The target was a ChsH2 C-terminal OB-fold domain-containing protein from Actinomycetes, possibly a single domain of it: MSFLEPEPTPATAPFWEGVREGVLRLQRGRTTGRCFFYPRPHSPFDPDEEVEWFDASGRATLVSYIINHRPLPDVDVLSPIIALVRLEEGPTLMTNIVDVEPDPAHLALDMPLQVVFRAAGDAVLPVFTPAFTPTTSGASAGEVRA

The starting binder was an antibody Fv: VH: EVQLVESGGGLIQPGGSLRLSCAASGLSVSRRAMSWVRQAPGKGLEWVSVIFKSGSTNYADSVKGRFTISRDNSKNTLYLQMNSLRAEDTAVYYCARGLLGFLSWGQGTLVTVSS VL: DIQMTQSPSSLSASVGDRVTITCQASQDVSKLLNWYQQKPGKAPKLLIYDASKLETGVPSRFSGSGSGTDFTFTISSLQPEDIATYYCQQSYNFLYTFGQGTRLEIK

Structure prediction before any mutation:
């Protein structure tokens, strides 16, 4: 998740205030409720609609991913899994998947995800973990025992 | 206005159990990170546990396995279940909100563990 | 486990003095360092977050600086109402730890 500068600006400040409380704070159109990301003064859906900030659920599904097996030296990365996720509220985000082994056997498209917050360099960033804990001893998609 | 009110403290013998409550108003405990922080009489602050919006939790090593943080979203209340209590658990227990800093605090509830 | 060490443990100063308290982390915590004020019989109050940013409503005589392992909290001109114990606290890995506290008195 590197699409926002960690240093707050007036346009991004509410997002970072949300992080201070452990919430994913996003914008939506005040009338339609259509949610978007990248803070901006006008909705990309209707430029005449007033926008408001709100606290998103943090639920998402996995759209696509790559596994970077060879991160650059001197780069502080949250996870080798770089993913596009679709938020319950509609928008997609580029982010990391954490708390799961970086192996296709442990990832499935459309798998449910939940936002968590992790330190990365000078900032704390929203990243995503499987919505069910991978600590179950039973079989699942991408079983280690199989 | 945010208010956090702790209750459930009291005197208990070592090995006993106690559940603390933190009733919240002006915020939803289910929509943010919430913590318990304690302070032994005349001593400094010690973080105890956090529950995140996701429901995930962390615990200080001193309480791991004995204490359980939880919440009841319908009652807008945070809980701390304390089992196998020890004398060193004697403290004022505060409820606090925030992930990167504790923005609001209750006034605390005293737990005394003594024979 | 990230240990936070404050210095000094206590100090006494006159109204108008500049007061400095230091906090050292046992490992790099970036700028994820907070300062709290606790007056006798009261819950702590957040003064400084992110090492140097003032919480809303906090007087400008309070300031903080530092990054990594070494942090400084400063009161530029001590006031009588600043009698309190001050704590640093790291939020880097969500296994929060506080410094042992610095008790400040007015002489």
């Amino acid at each position: 998740m590197s699409f926002l500068e960690p240093e707050p600006t007036p346009a991004t400040a509410p997002f970072w205030e949300g992080v201070r409380e452990g919430v994913l704070r996003l914008q939506r159109g005040r009338t339609t409720g259509r949610c978007f990301f990248y803070p901006r003064p006008h909705s990309p859906f209707d430029p005449d609609e007033e926008v408001e900030w709100f606290d998103a659920s943090g639920r998402a599904t996995l759209v696509s991913y790559i596994i970077n097996h060879r991160p650059l030296p001197d780069v502080d990365v949250l996870s080798p899994i770089i993913a596009l996720v679709r938020l319950e509220e509609g928008p997609t985000l580029m982010t990391n998947i954490v708390d799961v082994e970086p192996d296709p056997a442990h990832l499935a498209l459309d798998m449910p995800l939940q936002v968590v917050f992790r330190a990365a360099g000078d900032a704390v960033l929203p990243v995503f973990t499987p919505a069910f804990t991978p600590t179950t001893s039973g079989a699942s998609a991408g079983e280690v025992r199989a | 206005e945010v208010q956090l009110v702790e209750s459930g403290g009291g005197l208990i013998q070592p090995g006993g159990s106690l559940r603390l409550s933190c009733a919240a108003s002006g915020l939803s405990v289910s929509r943010r990170a919430m913590s318990w922080v304690r302070q032994a009489p005349g001593k400094g602050l010690e973080w105890v546990s956090v529950i995140f919006k996701s429901g995930s939790t962390n615990y200080a090593d001193s309480v791991k396995g004995r204490f359980t943080i939880s919440r009841d979203n319908s009652k807008n209340t945070l809980y701390l279940q304390m089992n196998s209590l020890r004398a060193e658990d004697t403290a004022v227990y505060y409820c606090a909100r925030g992930l990167l800093g504790f923005l609001s605090w209750g006034q605390g509830t005293l737990v005394t563990v003594s024979s | 486990d990230i240990q936070m060490t404050q210095s000094p443990s206590s100090l006494s100063a006159s109204v108008g003095d500049r007061v400095t308290i230091t906090c050292q982390a046992s490992q790099d915590v970036s700028k994820l360092l907070n300062w709290y004020q606790q007056k006798p019989g009261k819950a702590p109050k957040l003064l400084i977050y992110d090492a140097s940013k003032l919480e809303t409503g906090v007087p400008s005589r309070f300031s903080g600086s530092g990054s990594g392992t070494d942090f400084t909290f400063t009161i530029s001109s001590l006031q009588p109402e600043d009698i309190a114990t001050y704590y640093c606290q790291q939020s880097y890995n969500f296994l929060y730890t506080f410094g042992q506290g610095t008790r400040l008195e007015i002489k």

The site comprised a helical stretch at Val19 to Glu21, the loop after it, a segment around Ala56 and Ser57, and a strand and loop running from Phe117 to Val124. The heavy chain met the helix and the Ala56 segment, while the light chain lay against the Phe117 to Val124 region and also reached Arg20. Binder residues carry the prefix H: or L: and are numbered sequentially along each chain; target residues have no prefix. Every structure and outcome here came from prediction, and nothing was measured.

Round 1 introduced L:Phe94Trp in CDR-L3, and the variant came out behind in the prediction. The phenylalanine had packed against Phe117, whereas the tryptophan variant could not be docked with confidence. The larger indole may have been too bulky for this aromatic contact.

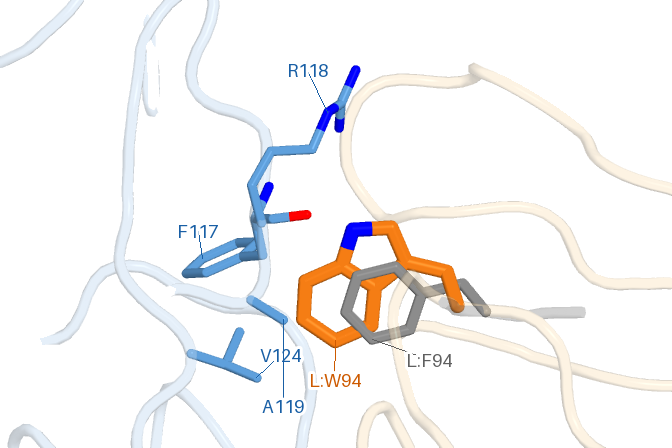
L:Phe94Trp overlaid on the parent's pose near Phe117 and Val124, with the old side chain gray, the new one orange and target residues blue. In every panel, a dashed line is a polar contact in that particular model; the text follows the consensus of the predictions, so the two can differ.

In round 2, L:Ser30Asp in CDR-L1 made the antibody less likely to bind, by the model. The serine had hydrogen bonded to Asp122 and the backbone of Gly121. No reliable pose emerged with aspartate, which probably suffered from bringing a negative charge near Asp122 and from having no hydroxyl to donate a hydrogen bond.

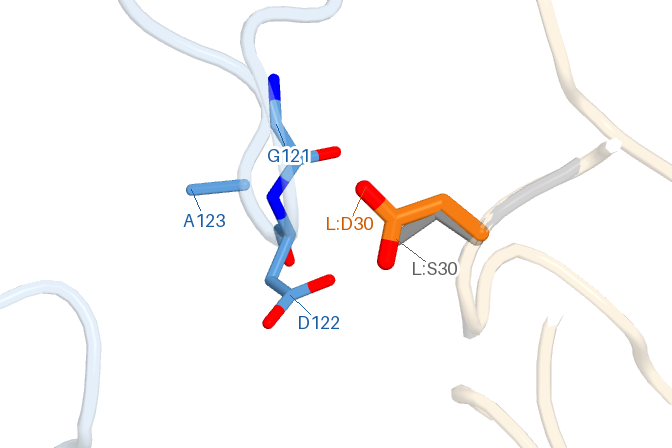
L:Ser30Asp overlaid on the parent's pose beside Gly121, Asp122 and Ala123.

Round 3 combined L:Leu32Val in CDR-L1 with L:Tyr49Ala in the framework, and the pair was inferior by the score. The leucine had rested on Val124 and the tyrosine on Arg20. Both replacements were shorter and may have left gaps, but the placement of the variant was uncertain and neither could be blamed individually.

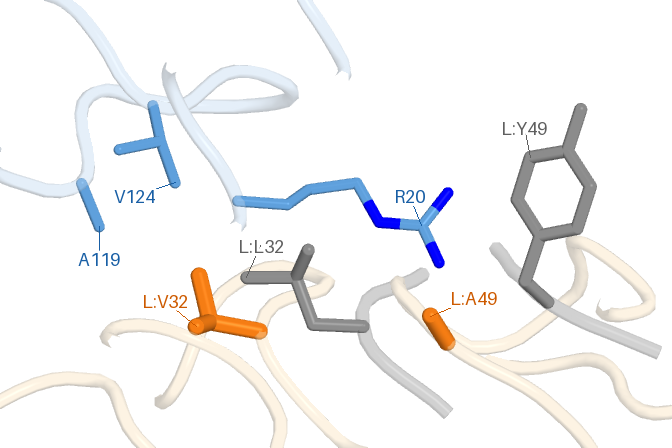
L:Leu32Val and L:Tyr49Ala with Arg20, Ala119 and Val124.

Round 4 tested L:Leu32His, which came out ahead in the prediction. In place of leucine's contact with Val124, the histidine hydrogen bonded to the Gly121 backbone and packed against Asp122 and Ala123. A compact ring with polar nitrogens plausibly suited the exposed backbone of this loop. The variant became the parent sequence.

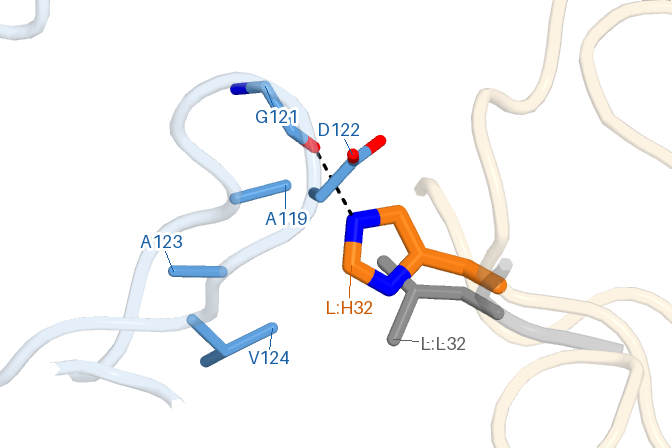
L:Leu32His among Ala119, Gly121, Asp122, Ala123 and Val124.

With L:His32Phe in round 5, the design fell far behind in the prediction, and its pose was no longer well defined. Phenylalanine could not reproduce the hydrogen bond to Gly121. Since leucine had been accommodated without that bond, the size and rigidity of the benzene ring probably mattered too.

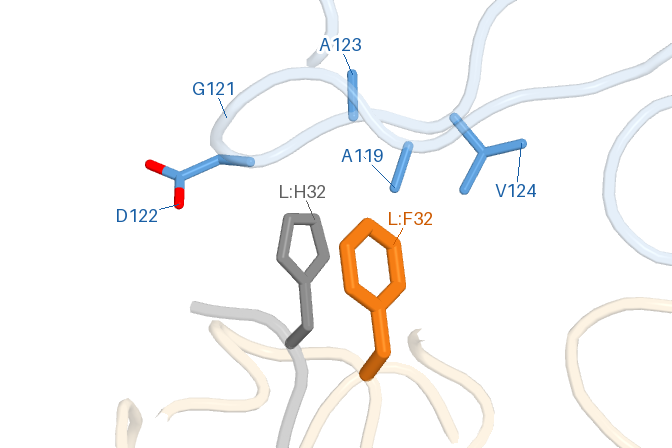
L:His32Phe beside the target segment from Ala119 to Val124.

Round 6 paired L:Ser30Ile with L:Phe94Leu, and the result was far inferior by the score. In the parent sequence, the serine bonded to the Gly121 backbone and the phenylalanine only grazed Phe117. The double mutant lacked both the hydroxyl and the ring and had no dependable pose, so this round alone could not separate their effects.

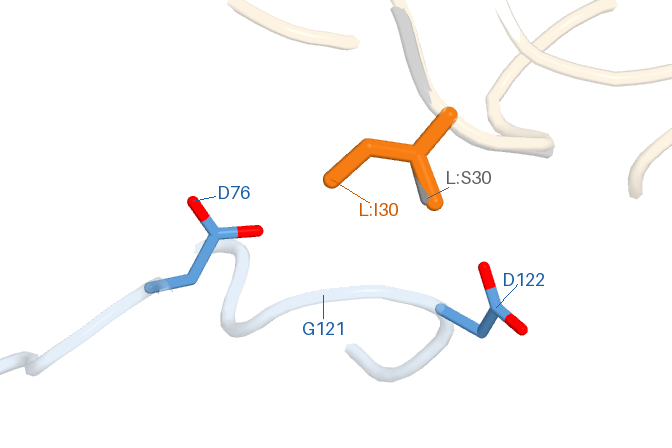
L:Ser30Ile overlaid on the parent's pose, with Asp76, Gly121 and Asp122.

Round 7 made L:Ser30Ile alone, leaving the antibody far less likely to bind, by the model. Again the complex could not be placed reliably. This mutation was therefore enough to cause a large drop, and the effect of L:Phe94Leu remained unknown. Together with the aspartate result, it suggested that the loop needed a small, uncharged hydrogen bond donor here.

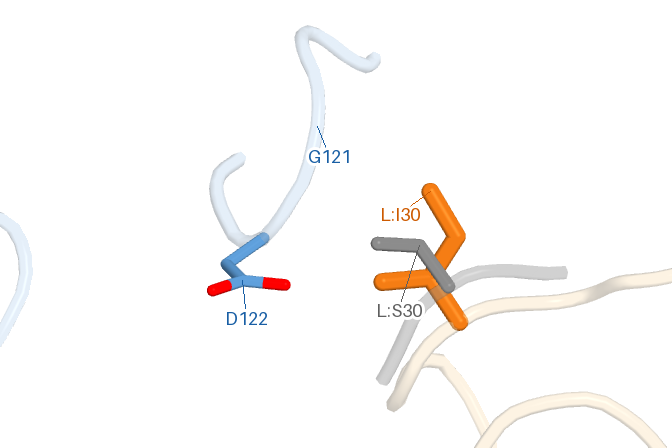
L:Ser30Ile next to Gly121 and Asp122.

In round 8, L:Tyr49Trp finished about level in the prediction. Tryptophan packed on Arg20 as tyrosine had, and either aromatic face could presumably support the long arginine side chain. The parent sequence kept its tyrosine.

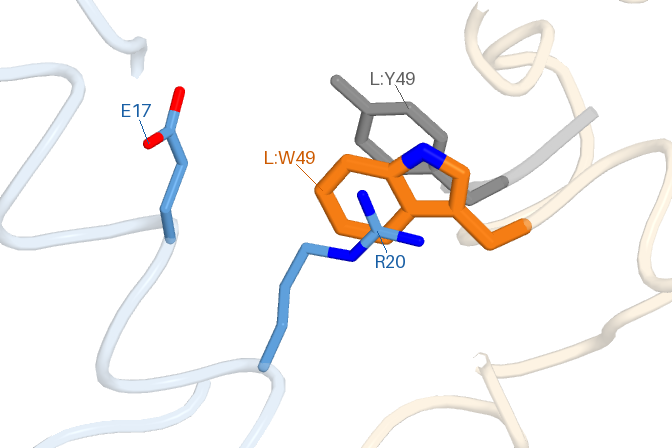
L:Tyr49Trp with Glu17 and Arg20.

The mutation in round 9, L:Lys31Val in CDR-L1, was inferior by the score. Both side chains packed against Asp122, so the contacts did not explain the difference. Losing a positive charge near that acid was one possible cause.

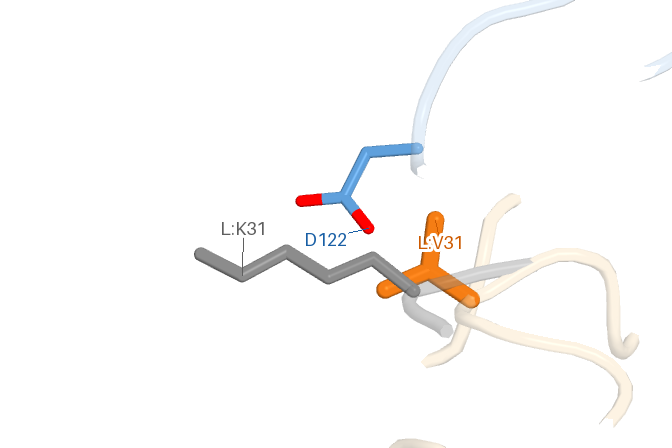
L:Lys31Val beside Asp122.

Round 10 brought H:Leu99Tyr to CDR-H3 and came out far behind in the prediction. The leucine had formed a main-chain hydrogen bond with Arg20 while packing against Glu21, Gly22 and Phe117. The model found no convincing arrangement with tyrosine, whose long, rigid side chain may not have fitted between the helix end and the strand.

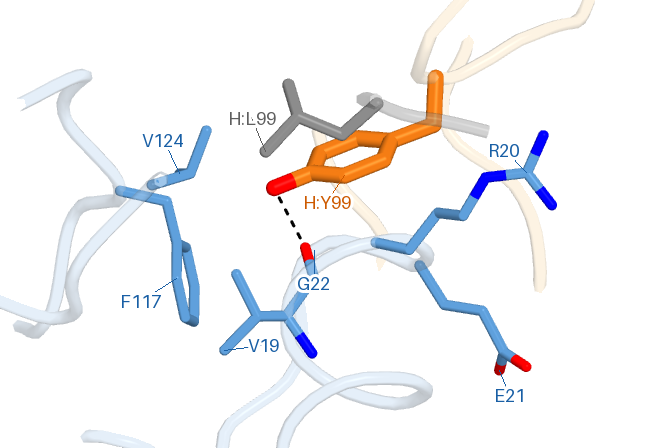
H:Leu99Tyr near Val19 to Gly22, Phe117 and Val124.

Round 11 joined H:Leu100Thr in CDR-H3 with L:His32Leu, and the combination was superior by the score. Threonine kept the main-chain bond to Arg20 and the packing on Arg20 and Val124, but no longer touched Val19. The restored L:Leu32 traded histidine's loop contacts for Ala119 and Val124, and L:Phe94 also reached Val124. The smaller threonine may have let these side chains gather around the valine.

Both mutations passed into the parent sequence, which now differed from the start only by H:Leu100Thr. Threonine was thus favored when L:Leu32 was present, although the effect of removing the histidine was not isolated.

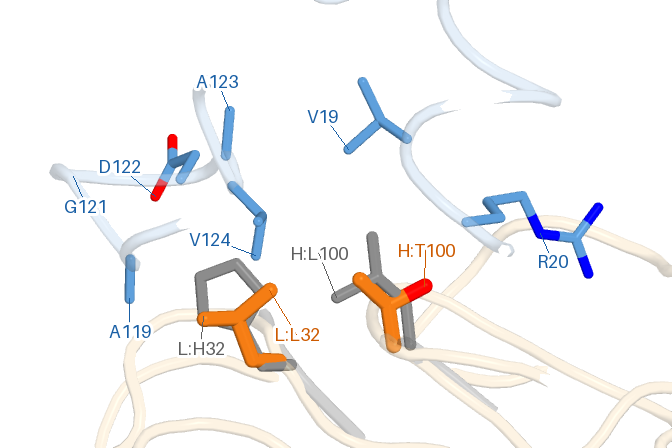
L:His32Leu and H:Leu100Thr with Val19, Arg20 and the segment from Ala119 to Val124.

After H:Leu99Ile in round 12, the antibody was much less likely to bind, by the model. Isoleucine retained leucine's contacts and added Val19, and L:Leu32 gained Ala123, but H:Thr100 lost its main-chain bond to Arg20. Branching close to the backbone may have shifted CDR-H3. As with tyrosine, side-chain shape seemed to be the difficulty.

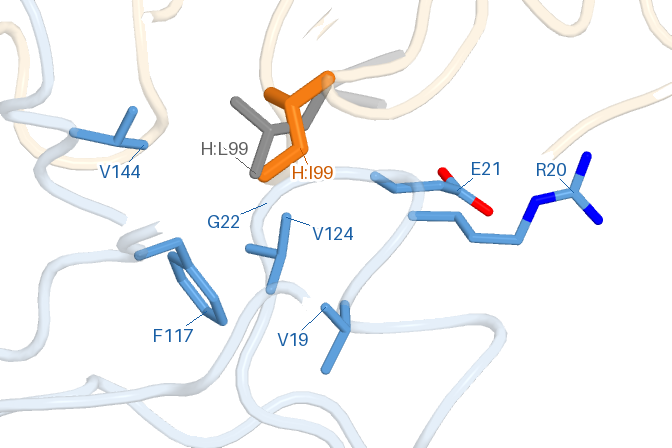
H:Leu99Ile among Val19 to Gly22, Phe117, Val124 and Val144.

Round 13 placed H:Lys53Leu in CDR-H2, and the variant came out far ahead in the prediction. Lysine had hydrogen bonded to the backbone of Ala56 and Ser57. Leucine packed on Val115 instead, while H:Arg31 gained a bond to the Asp55 backbone and packing on Ala56 and Ser57. The leucine apparently supplied a nonpolar contact and left the neighboring polar segment to the arginine.

This seemed to outweigh the loss of H:Arg32 packing on Glu21, L:Leu32 packing on Ala119, and a salt bridge between L:Lys53 and Glu7. The mutation was carried into the parent sequence.

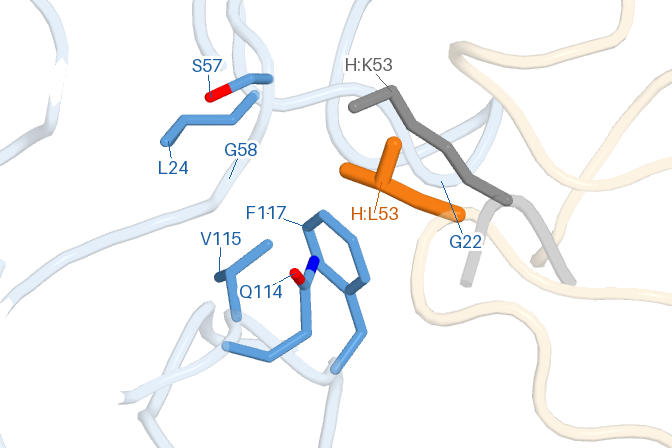
H:Lys53Leu with Ser57, Gln114, Val115 and Phe117 among the surrounding target residues.

Round 14 combined H:Ser54Tyr in CDR-H2 with L:Glu55Trp in CDR-L2, and proved far inferior by the score. Tyrosine packed on Gln114 as serine had, but tryptophan made only a glancing contact with Arg20, where glutamate had formed a salt bridge. H:Arg31 also lost its contacts with Asp55 and Ala56, and H:Leu99 its packing on Glu21. Either the missing charge pair or the added bulk could have been responsible.

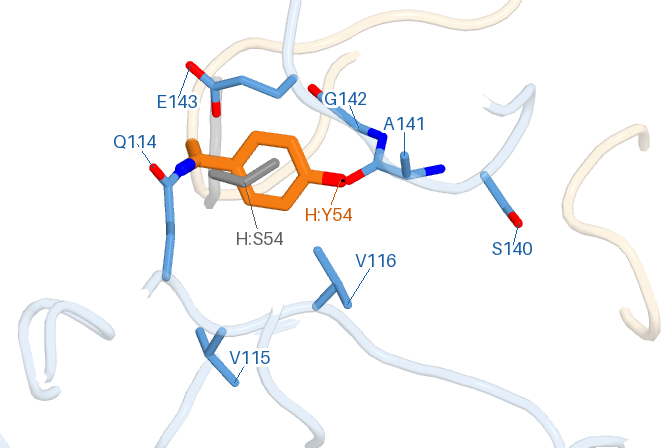
H:Ser54Tyr near Gln114 to Val116 and Ser140 to Glu143.

The best design was that of round 13, carrying H:Lys53Leu and H:Leu100Thr. It stood far ahead of the start in the prediction, with a confidently modelled interface: VH: EVQLVESGGGLIQPGGSLRLSCAASGLSVSRRAMSWVRQAPGKGLEWVSVIFLSGSTNYADSVKGRFTISRDNSKNTLYLQMNSLRAEDTAVYYCARGLTGFLSWGQGTLVTVSS VL: DIQMTQSPSSLSASVGDRVTITCQASQDVSKLLNWYQQKPGKAPKLLIYDASKLETGVPSRFSGSGSGTDFTFTISSLQPEDIATYYCQQSYNFLYTFGQGTRLEIK

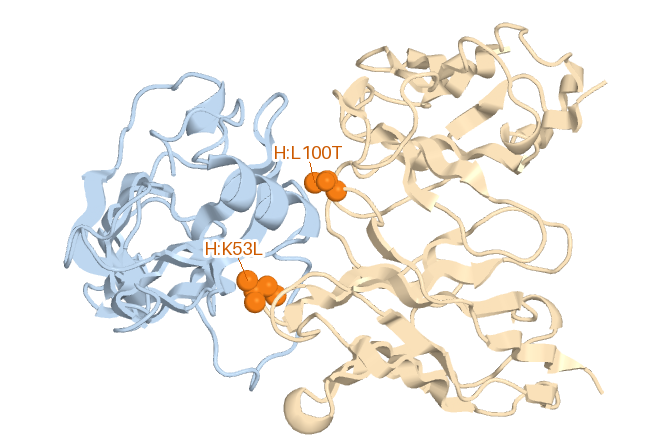
The final complex, with the target pale blue, the binder pale orange and the side chains changed from the start shown as orange spheres.

For this target, the predictions favored a binder anchored on Arg20 and Glu21. Arg20 took main-chain hydrogen bonds from H:Leu99 and H:Thr100, an aromatic ring at L:49 and a salt bridge from L:Glu55. Glu21 paired with H:Arg32, H:Arg97 and the backbone of H:Ala33, although these residues were never varied.

The nonpolar patches were best served by H:Leu53 on Val115, H:Leu99 on Phe117, and H:Thr100, L:Leu32 and L:Phe94 around Val124. At the Gly121 and Asp122 loop, the model preferred a small hydroxyl at L:30 and lysine at L:31, and histidine was a workable alternative at L:32. It disfavored large aromatics at H:99 and L:32, tryptophan at L:94, isoleucine at H:99, valine at L:31, and an acidic or branched nonpolar side chain at L:30.